Interviewer: The target is a bacterial HTH cro/C1-type domain-containing protein: MKNSIKVERARHDLTQEALAERLGVSRQTINSMEKGKYVPSTVLALKLADVFGVGVEALFALEESDWQKG

The starting antibody Fv, with heavy (HC) and light (LC) chains each numbered sequentially, is: VH: EVQLVQSGAEVKKPGASVKVSCKASGYTFTDYGMHWVRQAPGQGLEWIGGIYLEADLTKYRQKFQGRVTMTADTSTSTVYMELSSLRSEDTAVYYCARSIGSPTPSSNVGDNAVWGQGTLVTVSS VL: DVQVTQSPSSLSASVGDRVTITCRSSQSLLRRFLGNQLSWYLHKPGKAPQLLIYEASNRASGVPDRFSGSGSGTDFTLTISSLQPEDFATYYCMQYYDWPFTFGQGTKVEIK

Co-folded model of the target and the binder:
Amino acid sequence: MKNSIKVERARHDLTQEALAERLGVSRQTINSMEKGKYVPSTVLALKLADVFGVGVEALFALEESDWQKG
Amino acid sequence: EVQLVQSGAEVKKPGASVKVSCKASGYTFTDYGMHWVRQAPGQGLEWIGGIYLEADLTKYRQKFQGRVTMTADTSTSTVYMELSSLRSEDTAVYYCARSIGSPTPSSNVGDNAVWGQGTLVTVSS
Amino acid sequence: DVQVTQSPSSLSASVGDRVTITCRSSQSLLRRFLGNQLSWYLHKPGKAPQLLIYEASNRASGVPDRFSGSGSGTDFTLTISSLQPEDFATYYCMQYYDWPFTFGQGTKVEIK
């Protein structure tokens, strides 16, 4: 799954630590999501979209490999 | 101890290019973006654009699109702004800045807004 | 683009005066959970701009409490409760709601 979290943080001049604080998660959780090593829950994905003022599909996109993870 | 040190003043003719450097120290260079802001004589502050190292992205204000290029050298912790096809109205003091909007609300002192000292670029015939 | 407009363009004041500067945005700057994406800067000739207020109302580190910011959405105010000699400068609001970031035209505060 691809994400645009890094781009949206830059759009709002927001650090990983500041974003983590607003969402009530660790900075490591933000970093892992940005690197694609952690797929957020539906609730967390919706919170991210709400913080950035965009649709969830603007933040996250499926890849071909996501259809192969059974 | 976060510092941004810019290159010295430049005098250029119309049609030339200028490349201003901004050397960063005291923080993890690639974790932050760098903004460029200018002020022409008798005018207000104007955001030119930013290079966002953490996102591998550059963003320019539309009026500068096609004339400005922002780059970085991570080995020297230096950001560059090159402005081409110079005109007399490009005469200004140019500033680099890390974090131009909100510092983080936490107690992390490394997230404070930091500005370079400014670089005067004079464009005259 | 989001535009911000300051009022007044200039003012004359004496040491000890209360000074009020307004900033109006072409659209709301309020983001849920991020607050109002507006900052205030002080700028003196020959010096770099200095951040005074972020998120409309939060003083930056080291800024004296005579500086305060208020407002939400589209209308914002910077107040200097008792003007000091070092406060004679030009003040700018800046929105960081979205690219491109934009400054107000500035308010010059001069000695009466």

Designer: All structures and binding outcomes here are computed predictions, not measurements.

Interviewer: What does LC F33Y do?

Designer: Predicted binding is about the same, so the baseline stays. Both rings rest against target V51, with the backbone hydrogen-bonded to target R22. Tyrosine also reaches target D50, to no evident benefit.

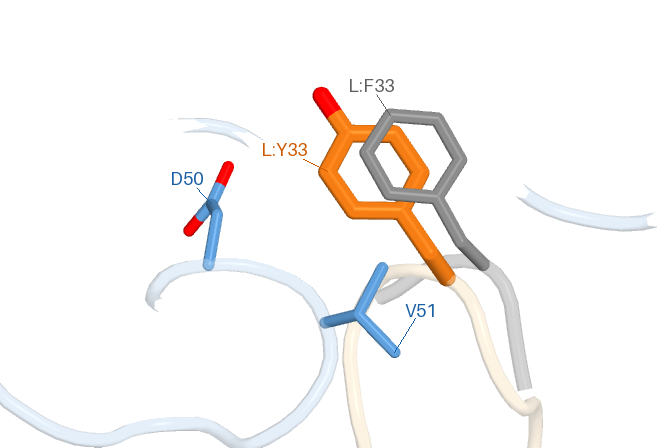
LC F33Y beside target D50 and V51, with the old side chain gray, the new one orange and target residues blue. Here and below, any dashes link polar atoms that lie close in one sampled model; the description keeps to bonds found in a majority of the models.

Interviewer: And LC R31M, also in CDR-L1?

Designer: It is expected to help and becomes the baseline. Arginine hydrogen-bonds to target H12 and the F52 backbone, whereas methionine lies against both residues, suggesting that this aromatic patch suits a nonpolar partner. HC E54 also gains a backbone hydrogen bond to target K6.

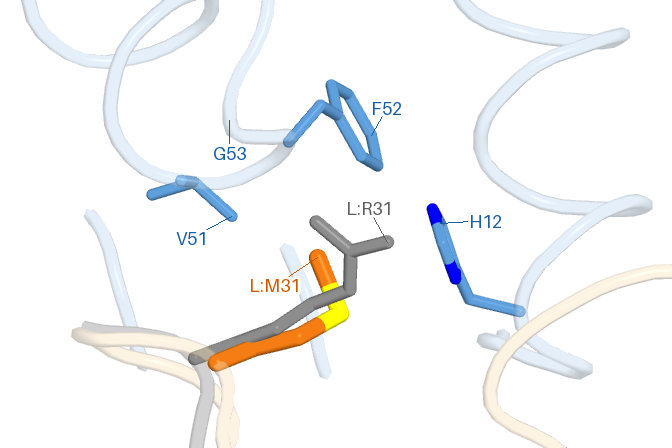
LC R31M with target H12, V51, F52 and G53.

Interviewer: What about LC D98T, in CDR-L3?

Designer: Computed binding goes down, so aspartate stays. It forms a salt bridge with target R11, which the neutral threonine only grazes. Losing that charge pair probably explains the drop.

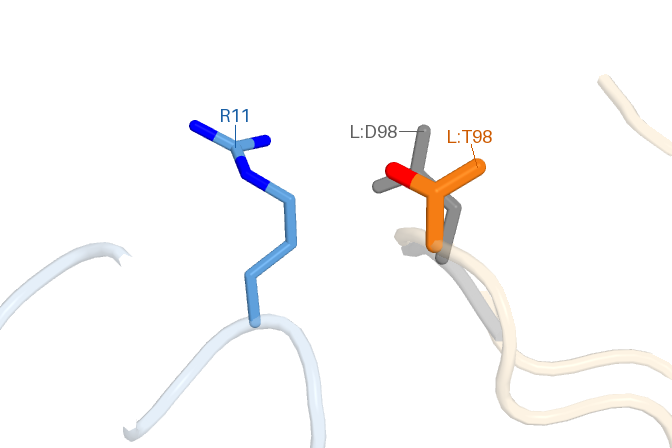
LC D98T beside target R11.

Interviewer: How does HC Y52N fare in CDR-H2?

Designer: This candidate is a poorer predicted binder and is dropped. Asparagine still meets target A10, but LC W99 loses that contact, LC D98 loses its packing against target R11, and HC D31 its salt bridge to target R27. The ring may steady the wider interface.

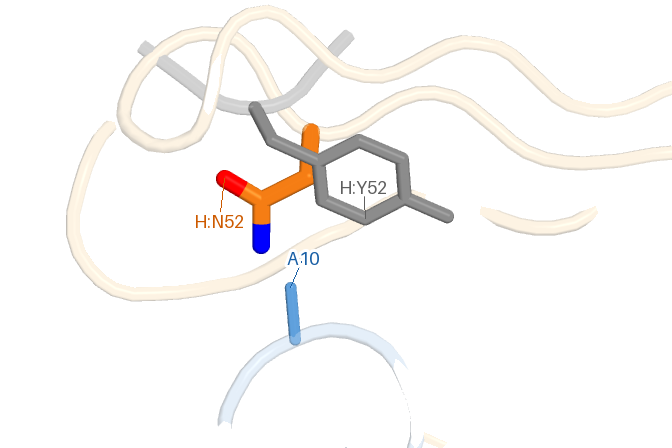
HC Y52N beside target A10.

Interviewer: And LC W99F, in CDR-L3?

Designer: It is predicted to bind more weakly, so tryptophan remains. The larger ring covers A10 and R11 on a target helix. Phenylalanine cannot be placed reliably, which leaves the cause uncertain.

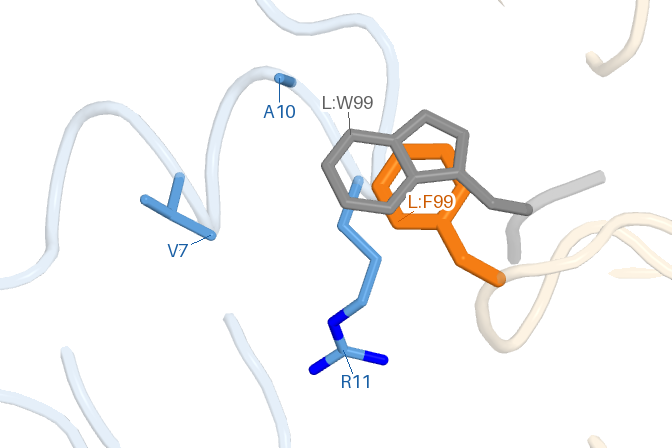
LC W99F with target V7, A10 and R11.

Interviewer: What happens with HC Y52S+S102M?

Designer: The pair is expected to hurt and is not kept. Serine at 52 largely gives up tyrosine's contact with target A10, while methionine in CDR-H3 only skims target D13 and R22, adding little. The HC D31 salt bridge disappears again. Neither replacement can be blamed alone.

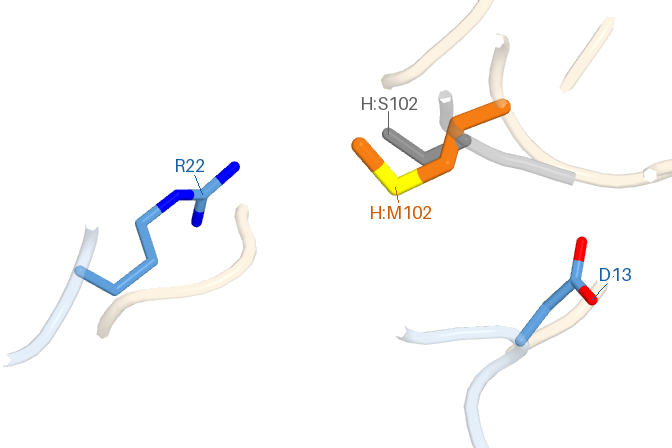
HC S102M with target D13 and R22.

Interviewer: And LC R32L+W99F?

Designer: Computed binding goes down sharply, and the baseline stands. Neither new side chain has a dependable modelled position. Since W99F alone costs less, R32L appears to add harm, plausibly by removing arginine's salt bridge to target D50.

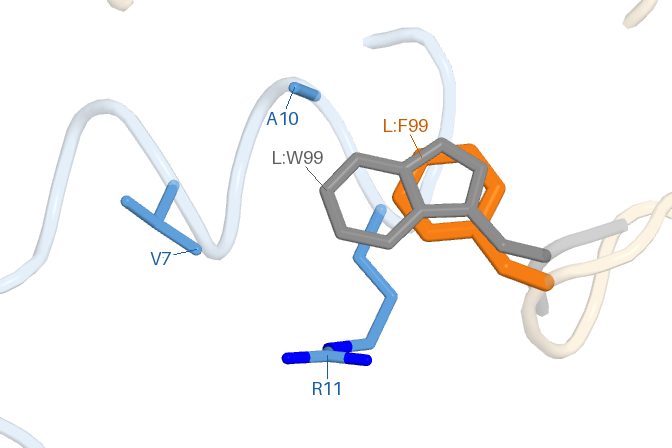
LC W99F near target V7, A10 and R11.

Interviewer: What comes of HC E54D, in CDR-H2?

Designer: It is predicted to boost binding and is carried forward. Glutamate makes a backbone hydrogen bond to target K6; aspartate makes one to target R9 instead and adds a salt bridge there. The shorter acid seems to place its charge better. HC L57 also settles against target A10.

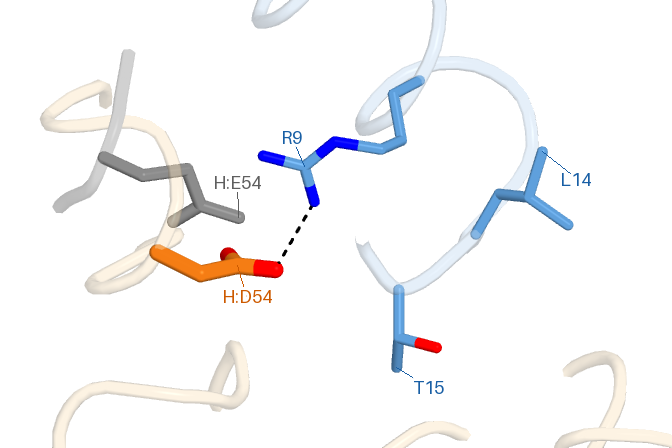
HC E54D with target R9, L14 and T15.

Interviewer: How about LC Q37Y, in CDR-L1?

Designer: That is predicted to diminish binding, so glutamine stays. Tyrosine presses against target H12, which glutamine hardly reaches, but LC L34 loses its own contact there and LC F33 loses its hydrogen bond to target R22. The ring may crowd the loop.

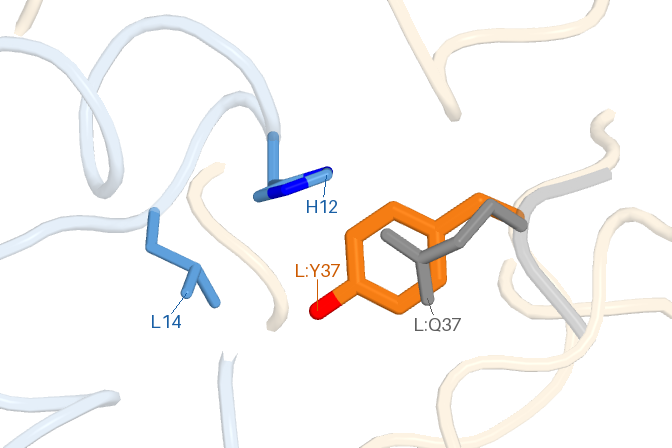
LC Q37Y with target H12 and L14.

Interviewer: What does LC W99A give?

Designer: A far poorer predicted binder, which is discarded. In this baseline, tryptophan spans target V7, A10 and R11, while alanine scarcely reaches the last. HC L57 and LC D98 lose packing too, suggesting that the big ring supports its neighbours.

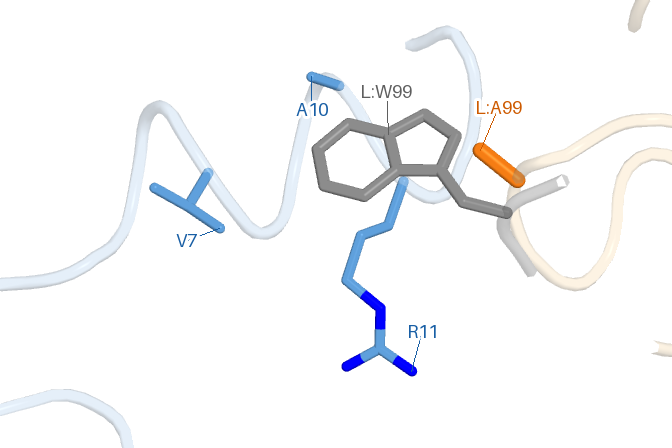
LC W99A with target V7, A10 and R11.

Interviewer: And LC F33L+F101Y?

Designer: This candidate is predicted to bind more tightly and becomes the baseline. Leucine keeps the contacts with target R22 and V51 but lets go of D50. In CDR-L3, tyrosine retains the packing against target R11 and D13 and adds hydrogen bonds to the target backbone at A10, R11 and D13. Its hydroxyl is a plausible reason, but the gain belongs to the pair.

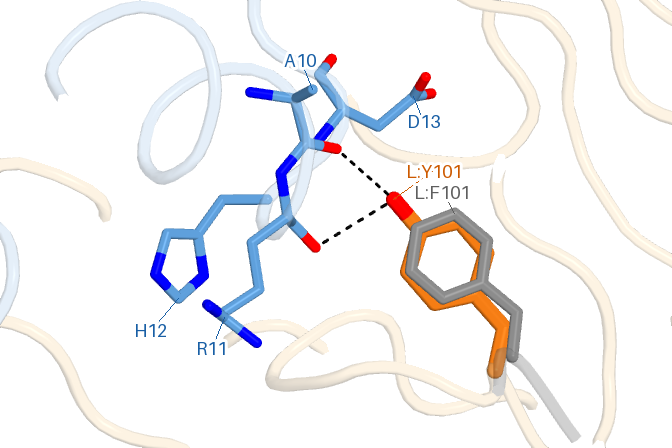
LC F101Y with target A10, R11, H12 and D13.

Interviewer: What about LC M31R+L33F?

Designer: Computed binding goes down, so neither reversal is kept. Arginine trades packing against target F52 for its former hydrogen bonds, while phenylalanine makes the same contacts as leucine. That fits the earlier preference for methionine, though the two effects are not separated.

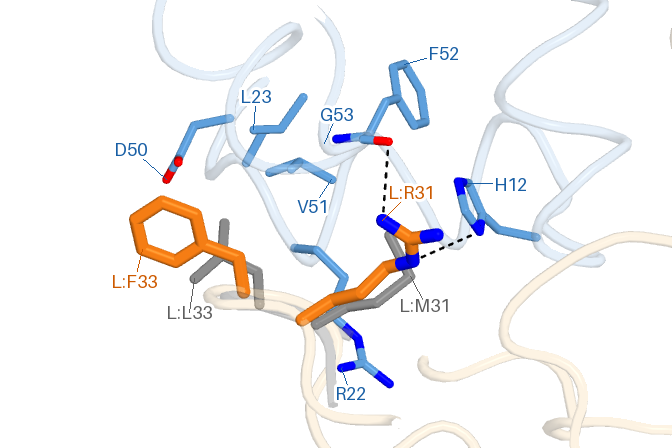
LC M31R+L33F with target residues including H12, R22, V51 and F52.

Interviewer: And LC L33F+Y101P?

Designer: Together they are expected to hurt, and the baseline holds. Phenylalanine regains target D50, but proline makes no lasting contact in place of tyrosine's packing and hydrogen bonds. LC D98 also loses packing against target R11. Removing tyrosine is the likelier cause, although it is not isolated.

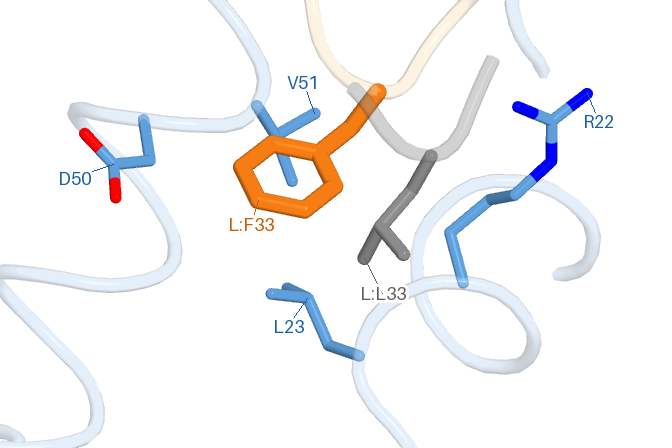
LC L33F with target R22, L23, D50 and V51.

Interviewer: What does HC S106K do in CDR-H3?

Designer: Predicted binding hardly moves, so serine stays. It sits at the fringe of target E17 and E21. Lysine reaches far enough to lie against E17, but forms no salt bridge despite the opposite charges.

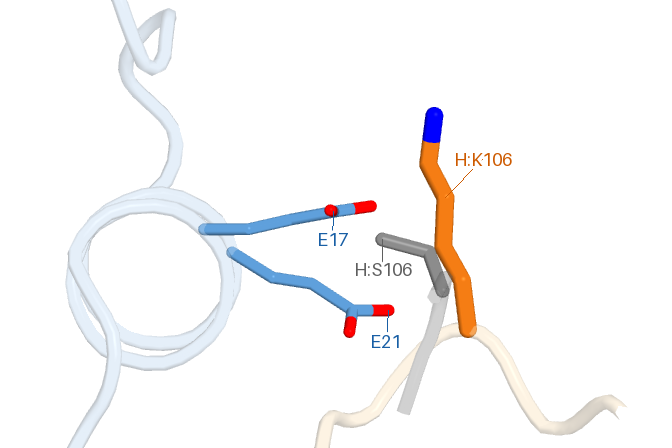
HC S106K with target E17 and E21.

Interviewer: And next door, HC P105N?

Designer: Computed binding is essentially level, and proline is retained. Its packing against target A18 and E21 gives way to a glancing contact with target R22. The contacts do not explain why that costs so little.

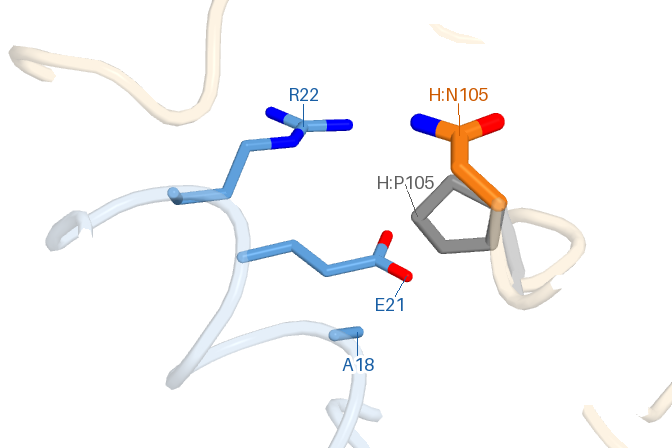
HC P105N with target A18, E21 and R22.

Interviewer: How does LC L33E fare?

Designer: It is expected to make little difference, so leucine stays. Glutamate likewise touches target V51 and keeps the hydrogen bond to target R22. That bond uses the binder's backbone, which may explain the tolerance.

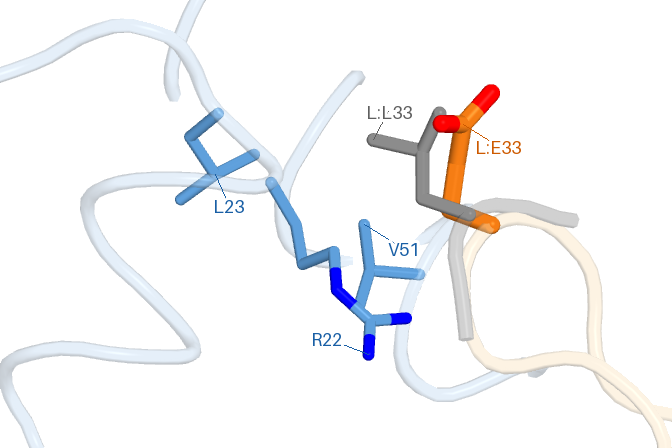
LC L33E with target R22, L23 and V51.

Interviewer: And LC W99Y?

Designer: It is predicted to bind far more weakly and is rejected. Tyrosine hydrogen-bonds to the target backbone at A10 and R11 but packs only against R11. HC L57 loses target V7 and A10, and HC D56 loses its salt bridge to target K6. The new bonds apparently cannot replace tryptophan's broad surface.

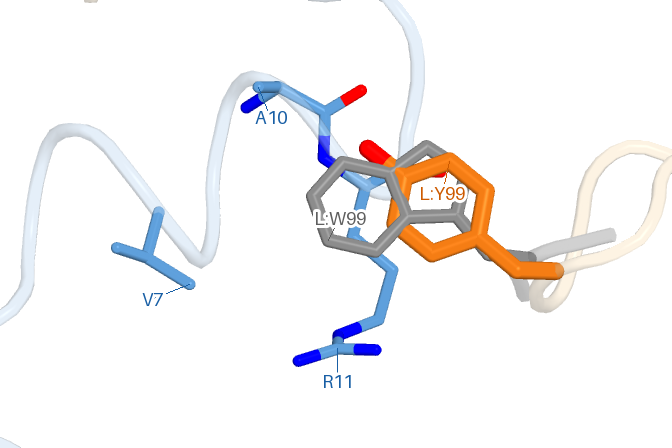
LC W99Y with target V7, A10 and R11.

Interviewer: Which design is best overall?

Designer: The one carrying HC E54D and LC R31M+F33L+F101Y. It is a far better predicted binder than the start, with moderate confidence in its modelled interface. Its sequence is: VH: EVQLVQSGAEVKKPGASVKVSCKASGYTFTDYGMHWVRQAPGQGLEWIGGIYLDADLTKYRQKFQGRVTMTADTSTSTVYMELSSLRSEDTAVYYCARSIGSPTPSSNVGDNAVWGQGTLVTVSS VL: DVQVTQSPSSLSASVGDRVTITCRSSQSLLMRLLGNQLSWYLHKPGKAPQLLIYEASNRASGVPDRFSGSGSGTDFTLTISSLQPEDFATYYCMQYYDWPYTFGQGTKVEIK

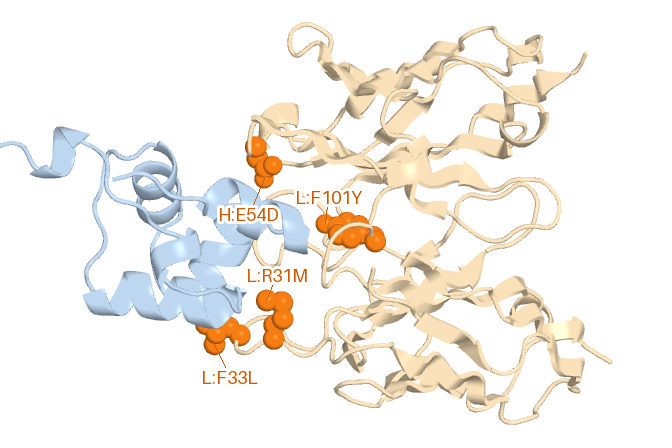
The final complex, with the target pale blue, the binder pale orange and side chains that differ from the start as orange spheres.

Interviewer: What does this target want from a binder?

Designer: The predictions favor aromatic cover for the target stretch from V7 to D13: tryptophan at LC 99 above all, tyrosine at HC 52, and probably tyrosine at LC 101. Around it they favor complementary charges, with aspartates at HC 54 and LC 98 facing target R9 and R11, and probably arginine at LC 32 facing target D50. Against target H12 and F52, they prefer methionine to arginine at LC 31.

LC 33 accepts leucine or glutamate, and the replacements tried at HC 105 and 106 matter little. The predictions argue against shrinking the central aromatics, removing those charge pairs, or putting a bulky ring at LC 37. An added contact is not expected to help when it costs the surrounding packing.